Mutating a minibinder against a CdiI immunity protein

The target is a CdiI immunity protein domain-containing protein from Micromonosporaceae. Its binding site is largely helical, with a few loop residues, and mixes nonpolar side chains with charges of both signs.

Target sequence: MREQNAEPAIDVVRAFLGFKVADAEDLDEIRADLRQTAQVSTRKLRRELAAFEAVLADPPPGELARMVAGEGNWVLDDPSDAAAVAFLGQLAQILRETLDETN

Starting minibinder, 90 residues: SEDEKYAREVLKEVRAVEGKLPYMSPADRARAEGYIYRIKGYIDKVLFFASIYRKTGDEFAKEFKEKYVRYLGYAVEWLRDHLEEVEARN

The site includes target Ala15, Gly18, Phe19 and Ala22, the acidic Asp23, Glu48 and Glu71, and the basic Lys20, Arg43, Lys44 and Arg47. The binder faces it with helices 2 and 3. All structures and binding effects here are predictions from assessing modelled interfaces, and none is measured. Each trial mutates the incumbent, the best design so far, and is compared with it.

1. What does Arg70Tyr/His82Met do in helix 3? Prediction: binding is reduced, and the starting design remains the incumbent. Binder Arg70 forms a salt bridge with target Glu71, whereas the neutral tyrosine rests against target Asp11. Met82 loses the histidine's marginal contact with target Val40, and the binder shifts on the site. Losing the charge pair is a plausible cause, though the two mutations are not separated.

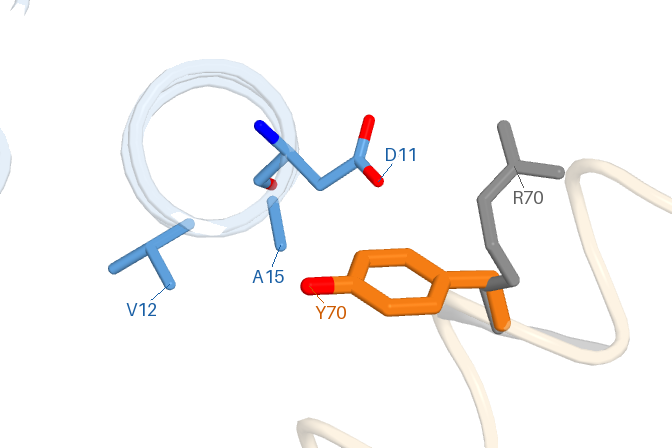
Arg70Tyr near target Asp11, Val12 and Ala15, with the old binder laid onto the new pose, the old side chain gray, the new one orange and target residues blue. In every panel, a dashed line is a polar contact in that particular model; some don't hold up in repeat predictions, and the text doesn't count them.

2. How does Tyr74Ile/Glu84Phe fare? Prediction: it scores far below the incumbent. Binder Tyr74 lies against target Ala15, Gly18 and Phe19 and hydrogen-bonds to Glu71, while binder Glu84 has no lasting contact. The variant cannot be placed reliably on the target. Isoleucine has neither the flat ring nor the hydroxyl, which makes position 74 the likelier source of trouble.

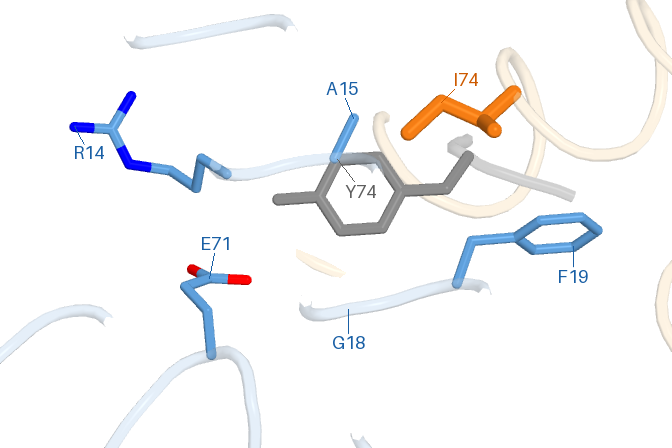
Tyr74Ile with target Arg14, Ala15, Gly18, Phe19 and Glu71.

3. What follows from Tyr71Trp/Arg80Lys, which keeps one position aromatic and the other basic? Prediction: affinity is much lower. Binder Tyr71 fits against target Gly18 and Ala22 and hydrogen-bonds to the backbone of Glu71, while binder Arg80 has no steady partner. No dependable binding arrangement emerges for the variant. Tryptophan, bulkier and lacking a hydroxyl, may fit poorly so close to the target backbone.

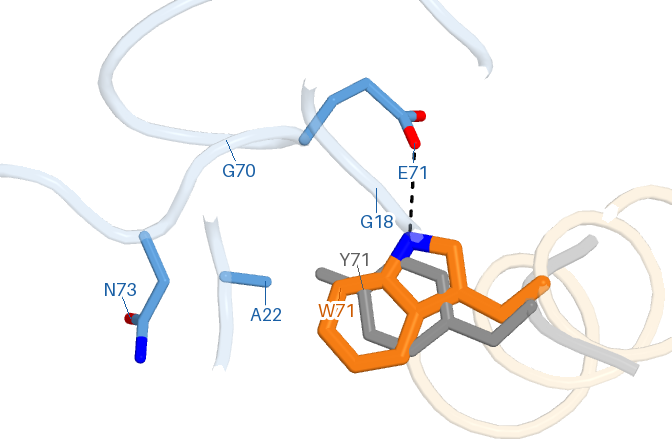
Tyr71Trp with target Gly18, Ala22, Gly70, Glu71 and Asn73.

4. Where does Tyr35Thr/Glu77Asp leave the design? Prediction: binding is improved, and this variant becomes the incumbent. In helix 2, Thr35 touches target Phe19 as the tyrosine does, and neither acid at binder position 77 holds a contact. Elsewhere, binder Tyr71 gains a hydrogen bond to target Asn73, while binder Tyr74 and Trp78 lose some packing. A smaller residue at 35 may let the helices settle differently, but the contacts do not clearly explain the gain.

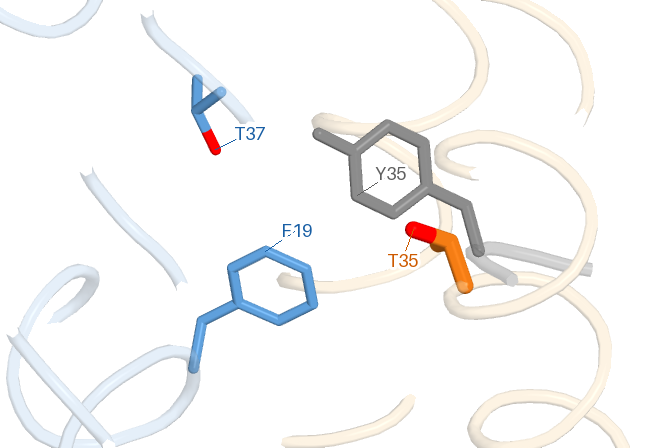
Tyr35Thr with target Phe19 and Thr37.

5. What is the effect of Tyr71Lys alone? Prediction: it greatly diminishes binding. The lysine forms a salt bridge with target Asp23, but gives up the ring's packing against Gly18 and Ala22 and its hydrogen bonds to Asn73 and the Glu71 backbone. Nearby binder Lys67 also loses its hydrogen bonds. A new charge pair apparently cannot replace a well-seated ring.

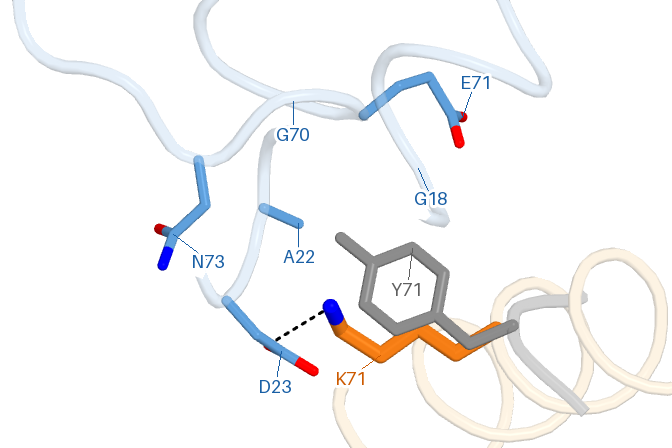
Tyr71Lys with target Gly18, Ala22, Asp23, Glu71 and Asn73.

6. How does Ala75Thr/Glu85Tyr compare? Prediction: it is severely damaging. Binder Ala75 sits against target Phe19, and binder Glu85 hydrogen-bonds to target Ser41 and pairs with Arg43 and Lys44. The variant's placement is too uncertain to assign contacts. Branched threonine may crowd the phenylalanine, and tyrosine removes a negative charge from a basic patch, so either could contribute.

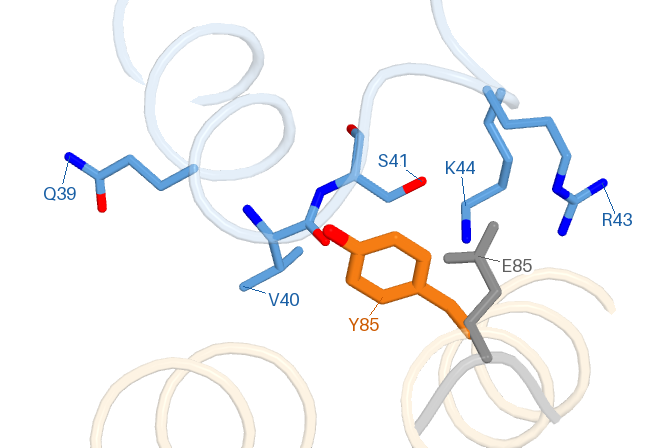
Glu85Tyr, laid onto the earlier design's pose, with target Val40, Ser41, Arg43 and Lys44.

7. What happens when Trp78Tyr exchanges one aromatic residue for another in helix 3? Prediction: affinity is higher, and the mutation is carried forward. Like the tryptophan, Tyr78 contacts target Phe19 and Lys44, but it also touches Glu48 and hydrogen-bonds to it. The benefit probably comes from keeping a ring for packing while offering a hydroxyl to the carboxylate.

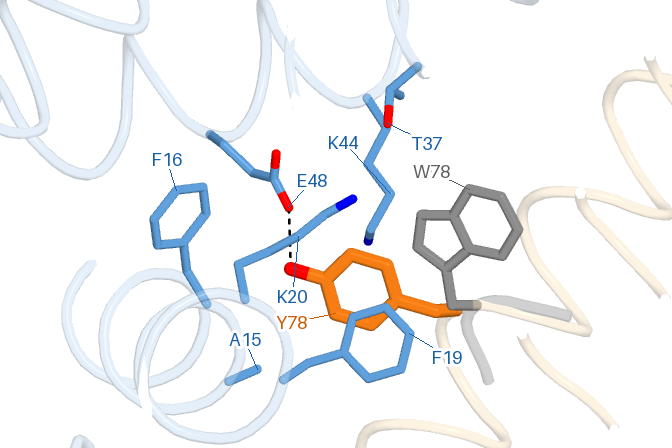
Trp78Tyr with target Ala15, Phe19, Lys20, Lys44 and Glu48.

8. What comes of Ala75Gly/Asp81Ile? Prediction: binding is sharply reduced. Without alanine's methyl group, Gly75 only grazes target Phe19. Ile81 meets target Val40 and Lys44 but cannot make the aspartate's salt bridges with Lys44 and Arg47. The binder moves, and its Arg38 switches its backbone hydrogen bond from target Phe19 to Gly18. Lost packing, lost charge pairing and a more flexible helix may all play a part.

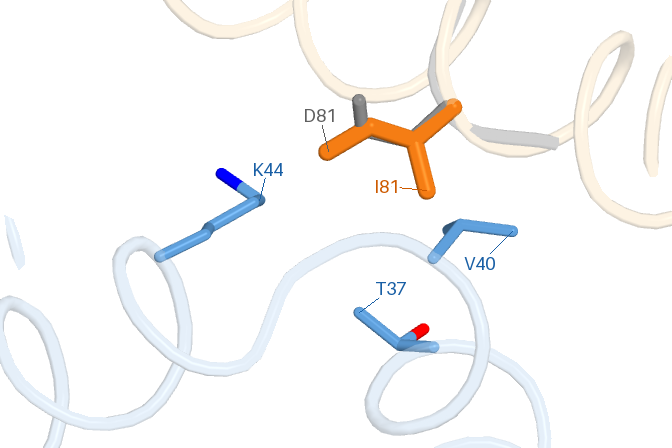
Asp81Ile with target Thr37, Val40 and Lys44, the old binder laid onto the new pose.

9. How does Arg31Gln, in helix 2, affect binding? Prediction: the variant scores well below the incumbent, by a large margin. Binder Arg31 touches target Thr37 and Val40 but lies near the like-charged Lys20. Glutamine removes that repulsion, keeps the packing and hydrogen-bonds to Thr37, so local contacts do not explain the result. The cost may lie elsewhere: binder Thr35 leaves target Phe19, and binder Tyr42 and Lys67 lose hydrogen bonds to target Asp23 and Asn73, respectively.

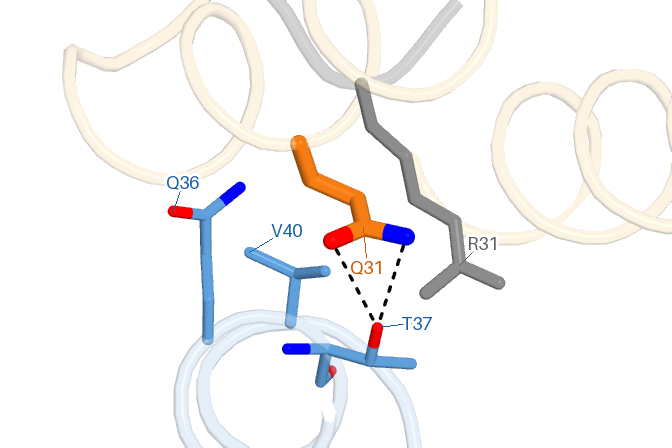
Arg31Gln with target Gln36, Thr37 and Val40.

10. And what of Ala75Glu/Asp81Asn? Prediction: affinity is far lower. The variant has no well-defined position on the target. Glutamate puts a long, charged side chain where binder Ala75 meets target Phe19, and asparagine removes the charge that pairs with target Lys44 and Arg47. Both are plausible liabilities, and this trial cannot divide the loss between them.

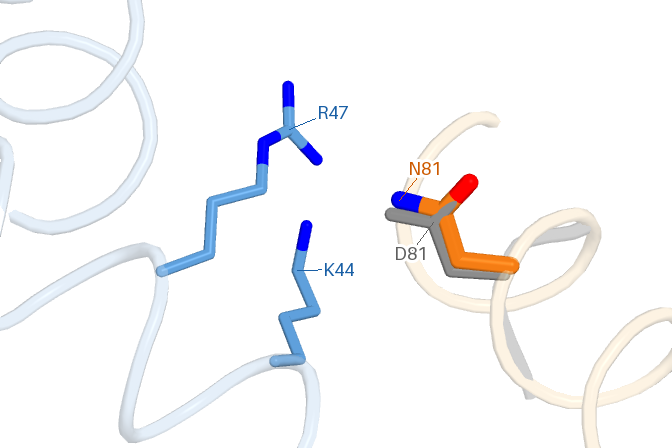
Asp81Asn, laid onto the earlier design's pose, with target Lys44 and Arg47.

11. What should we expect from Tyr74Glu/Asp81Pro? Prediction: the pair is highly damaging. Binder Tyr74 covers target Arg14, Ala15 and Gly18 and hydrogen-bonds to Glu71, which a glutamate would be expected to repel. Proline removes the salt bridges of binder Asp81 and may distort helix 3. These remain inferences, since the variant yields no reliable complex.

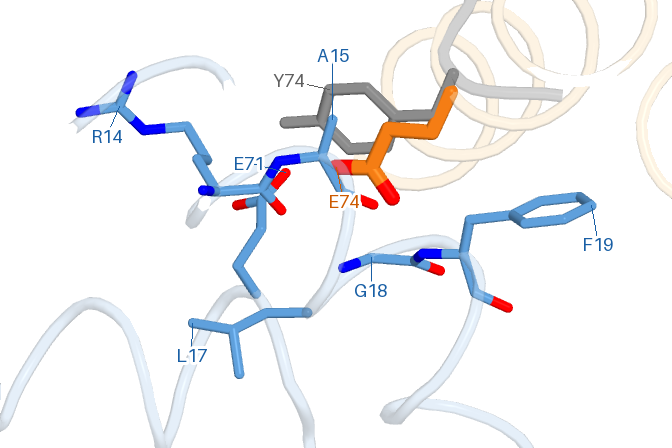
Tyr74Glu, laid onto the earlier design's pose, with target Arg14, Ala15, Gly18 and Glu71.

12. Which way does Asp81Trp/Glu85Asn move the design? Prediction: it diminishes binding steeply. Trp81 spreads over target Thr37, Val40, Ser41 and Lys44, but the salt bridges with Lys44 and Arg47 are gone. Asn85 touches target Val40 in place of the hydrogen bond to Ser41, and binder Tyr78 loses its bond to target Glu48. Wider packing seems a poor exchange for two acids facing a basic patch.

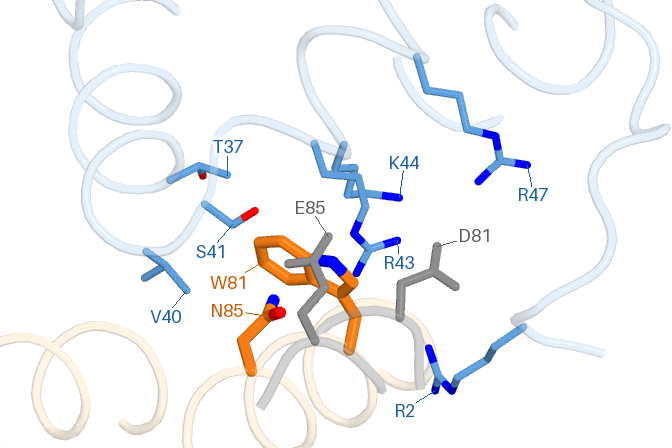
Asp81Trp/Glu85Asn with target Thr37, Val40, Ser41, Arg43, Lys44 and Arg47.

13. How does Tyr71Arg/Arg89Glu turn out? Prediction: it scores below the incumbent. Like lysine in trial 5, Arg71 pairs with target Asp23 and abandons the tyrosine's packing and hydrogen bonds. Glu89 loses the arginine's faint contact with target Val40. The pattern again suggests that tyrosine suits position 71 better than a positive charge does.

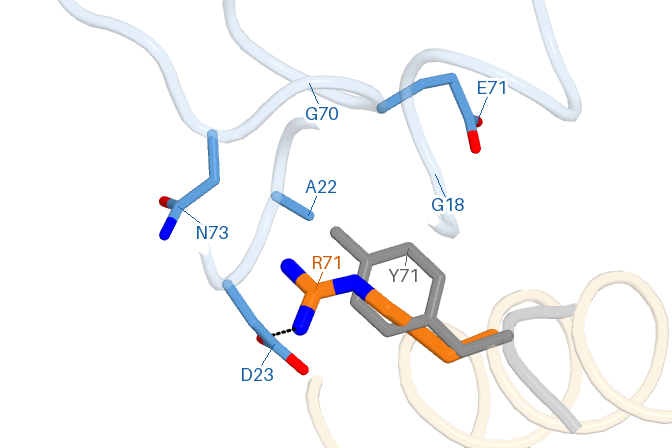
Tyr71Arg with target Gly18, Ala22, Asp23, Glu71 and Asn73.

14. What does Lys67Gly do on its own? Prediction: binding is greatly reduced. Binder Lys67 hydrogen-bonds to target Asn73 and the backbone of Gly70, while the glycine variant has no trustworthy placement. Glycine removes those bonds, but it also tends to destabilize helices, so the loss may reflect a loosened helix 3.

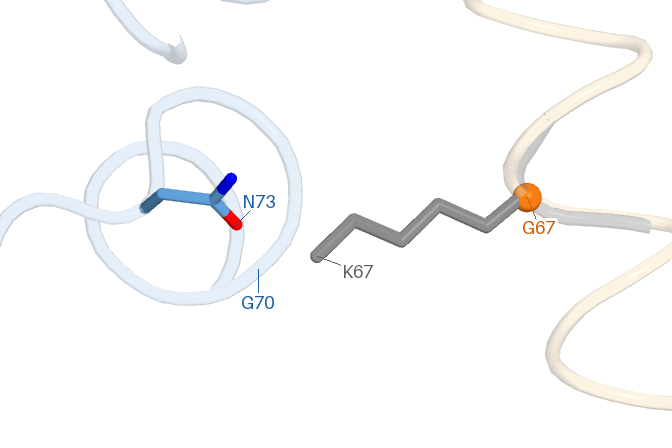
Lys67Gly, laid onto the earlier design's pose, with target Gly70 and Asn73.

15. What results from Arg31Leu/Arg70Lys? Prediction: the pair boosts binding, and the variant becomes the incumbent. Leu31 rests against target Gln36 instead of Thr37 and Val40 and puts no positive charge near Lys20. Binder Lys70 preserves the salt bridge with target Glu71, and binder Tyr71 and Arg89 gain hydrogen bonds to the target backbone. Charge removal alone seems insufficient, given trial 9, and neither mutation can take sole credit. Binder Lys67 loses its hydrogen bonds here, which suggests that they are not the whole explanation for trial 14.

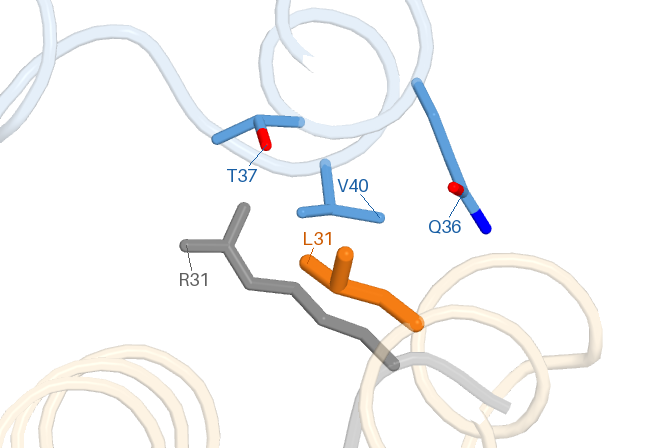
Arg31Leu with target Gln36, Thr37 and Val40.

16. How does the design respond to Arg38Val/Glu85Asp? Prediction: affinity is much lower. From helix 2, Arg38 lies against target Phe19, hydrogen-bonds to its backbone and forms a salt bridge with Asp23. Valine can make neither polar interaction, and the shorter Asp85 may not reach target Ser41. The variant cannot be positioned with confidence, so the arginine's loss is only the likelier cause.

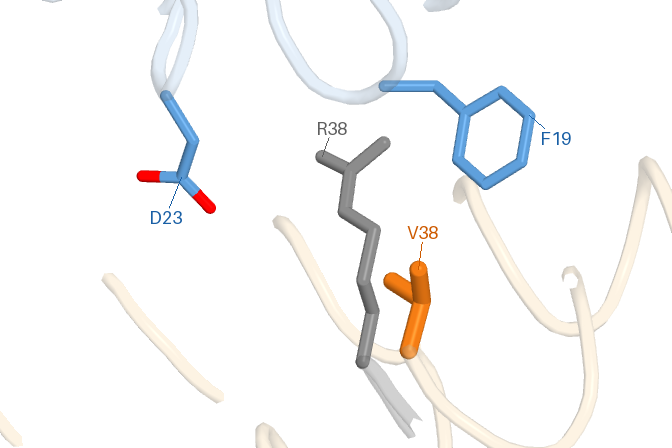
Arg38Val with target Phe19 and Asp23.

The best design overall is that of trial 15, which carries Arg31Leu/Tyr35Thr/Arg70Lys/Glu77Asp/Trp78Tyr. Its predicted affinity is far higher than that of the start, and its interface is modelled with confidence.

Final sequence: SEDEKYAREVLKEVRAVEGKLPYMSPADRALAEGTIYRIKGYIDKVLFFASIYRKTGDEFAKEFKEKYVKYLGYAVDYLRDHLEEVEARN

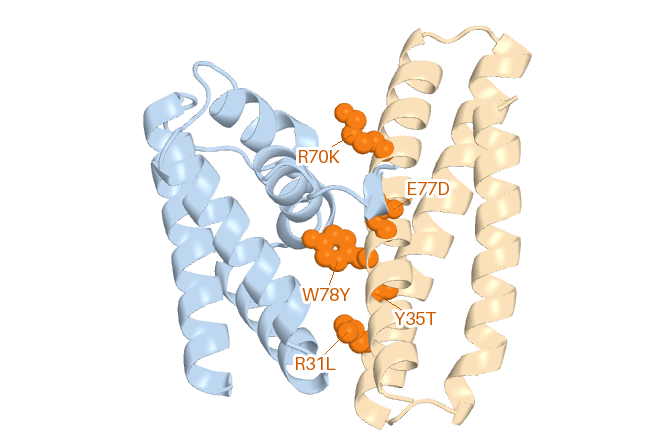
The whole final complex, with the target pale blue, the binder pale orange and the side chains that differ from the start as orange spheres.

What, then, does this target want from a binder? The predictions favor tyrosines at binder positions 71, 74 and 78, covering the target helix from Ala15 to Ala22, with Tyr71 hydrogen-bonding to the target backbone and Tyr78 to target Glu48. Around target Phe19 they favor a small Ala75, a compact Thr35 and the long Arg38, which joins binder Tyr42 in engaging target Asp23. They also favor matched charges: a basic residue at 70 for target Glu71, Asp81 for target Lys44 and Arg47, and Glu85 near target Ser41. Leucine is favored at 31, at least alongside Lys70. They argue against replacing Tyr71 or Tyr74, putting glutamine at 31, trading charge pairs for bulk, and placing glycine or proline in helix 3, although several of these preferences rest on paired mutations.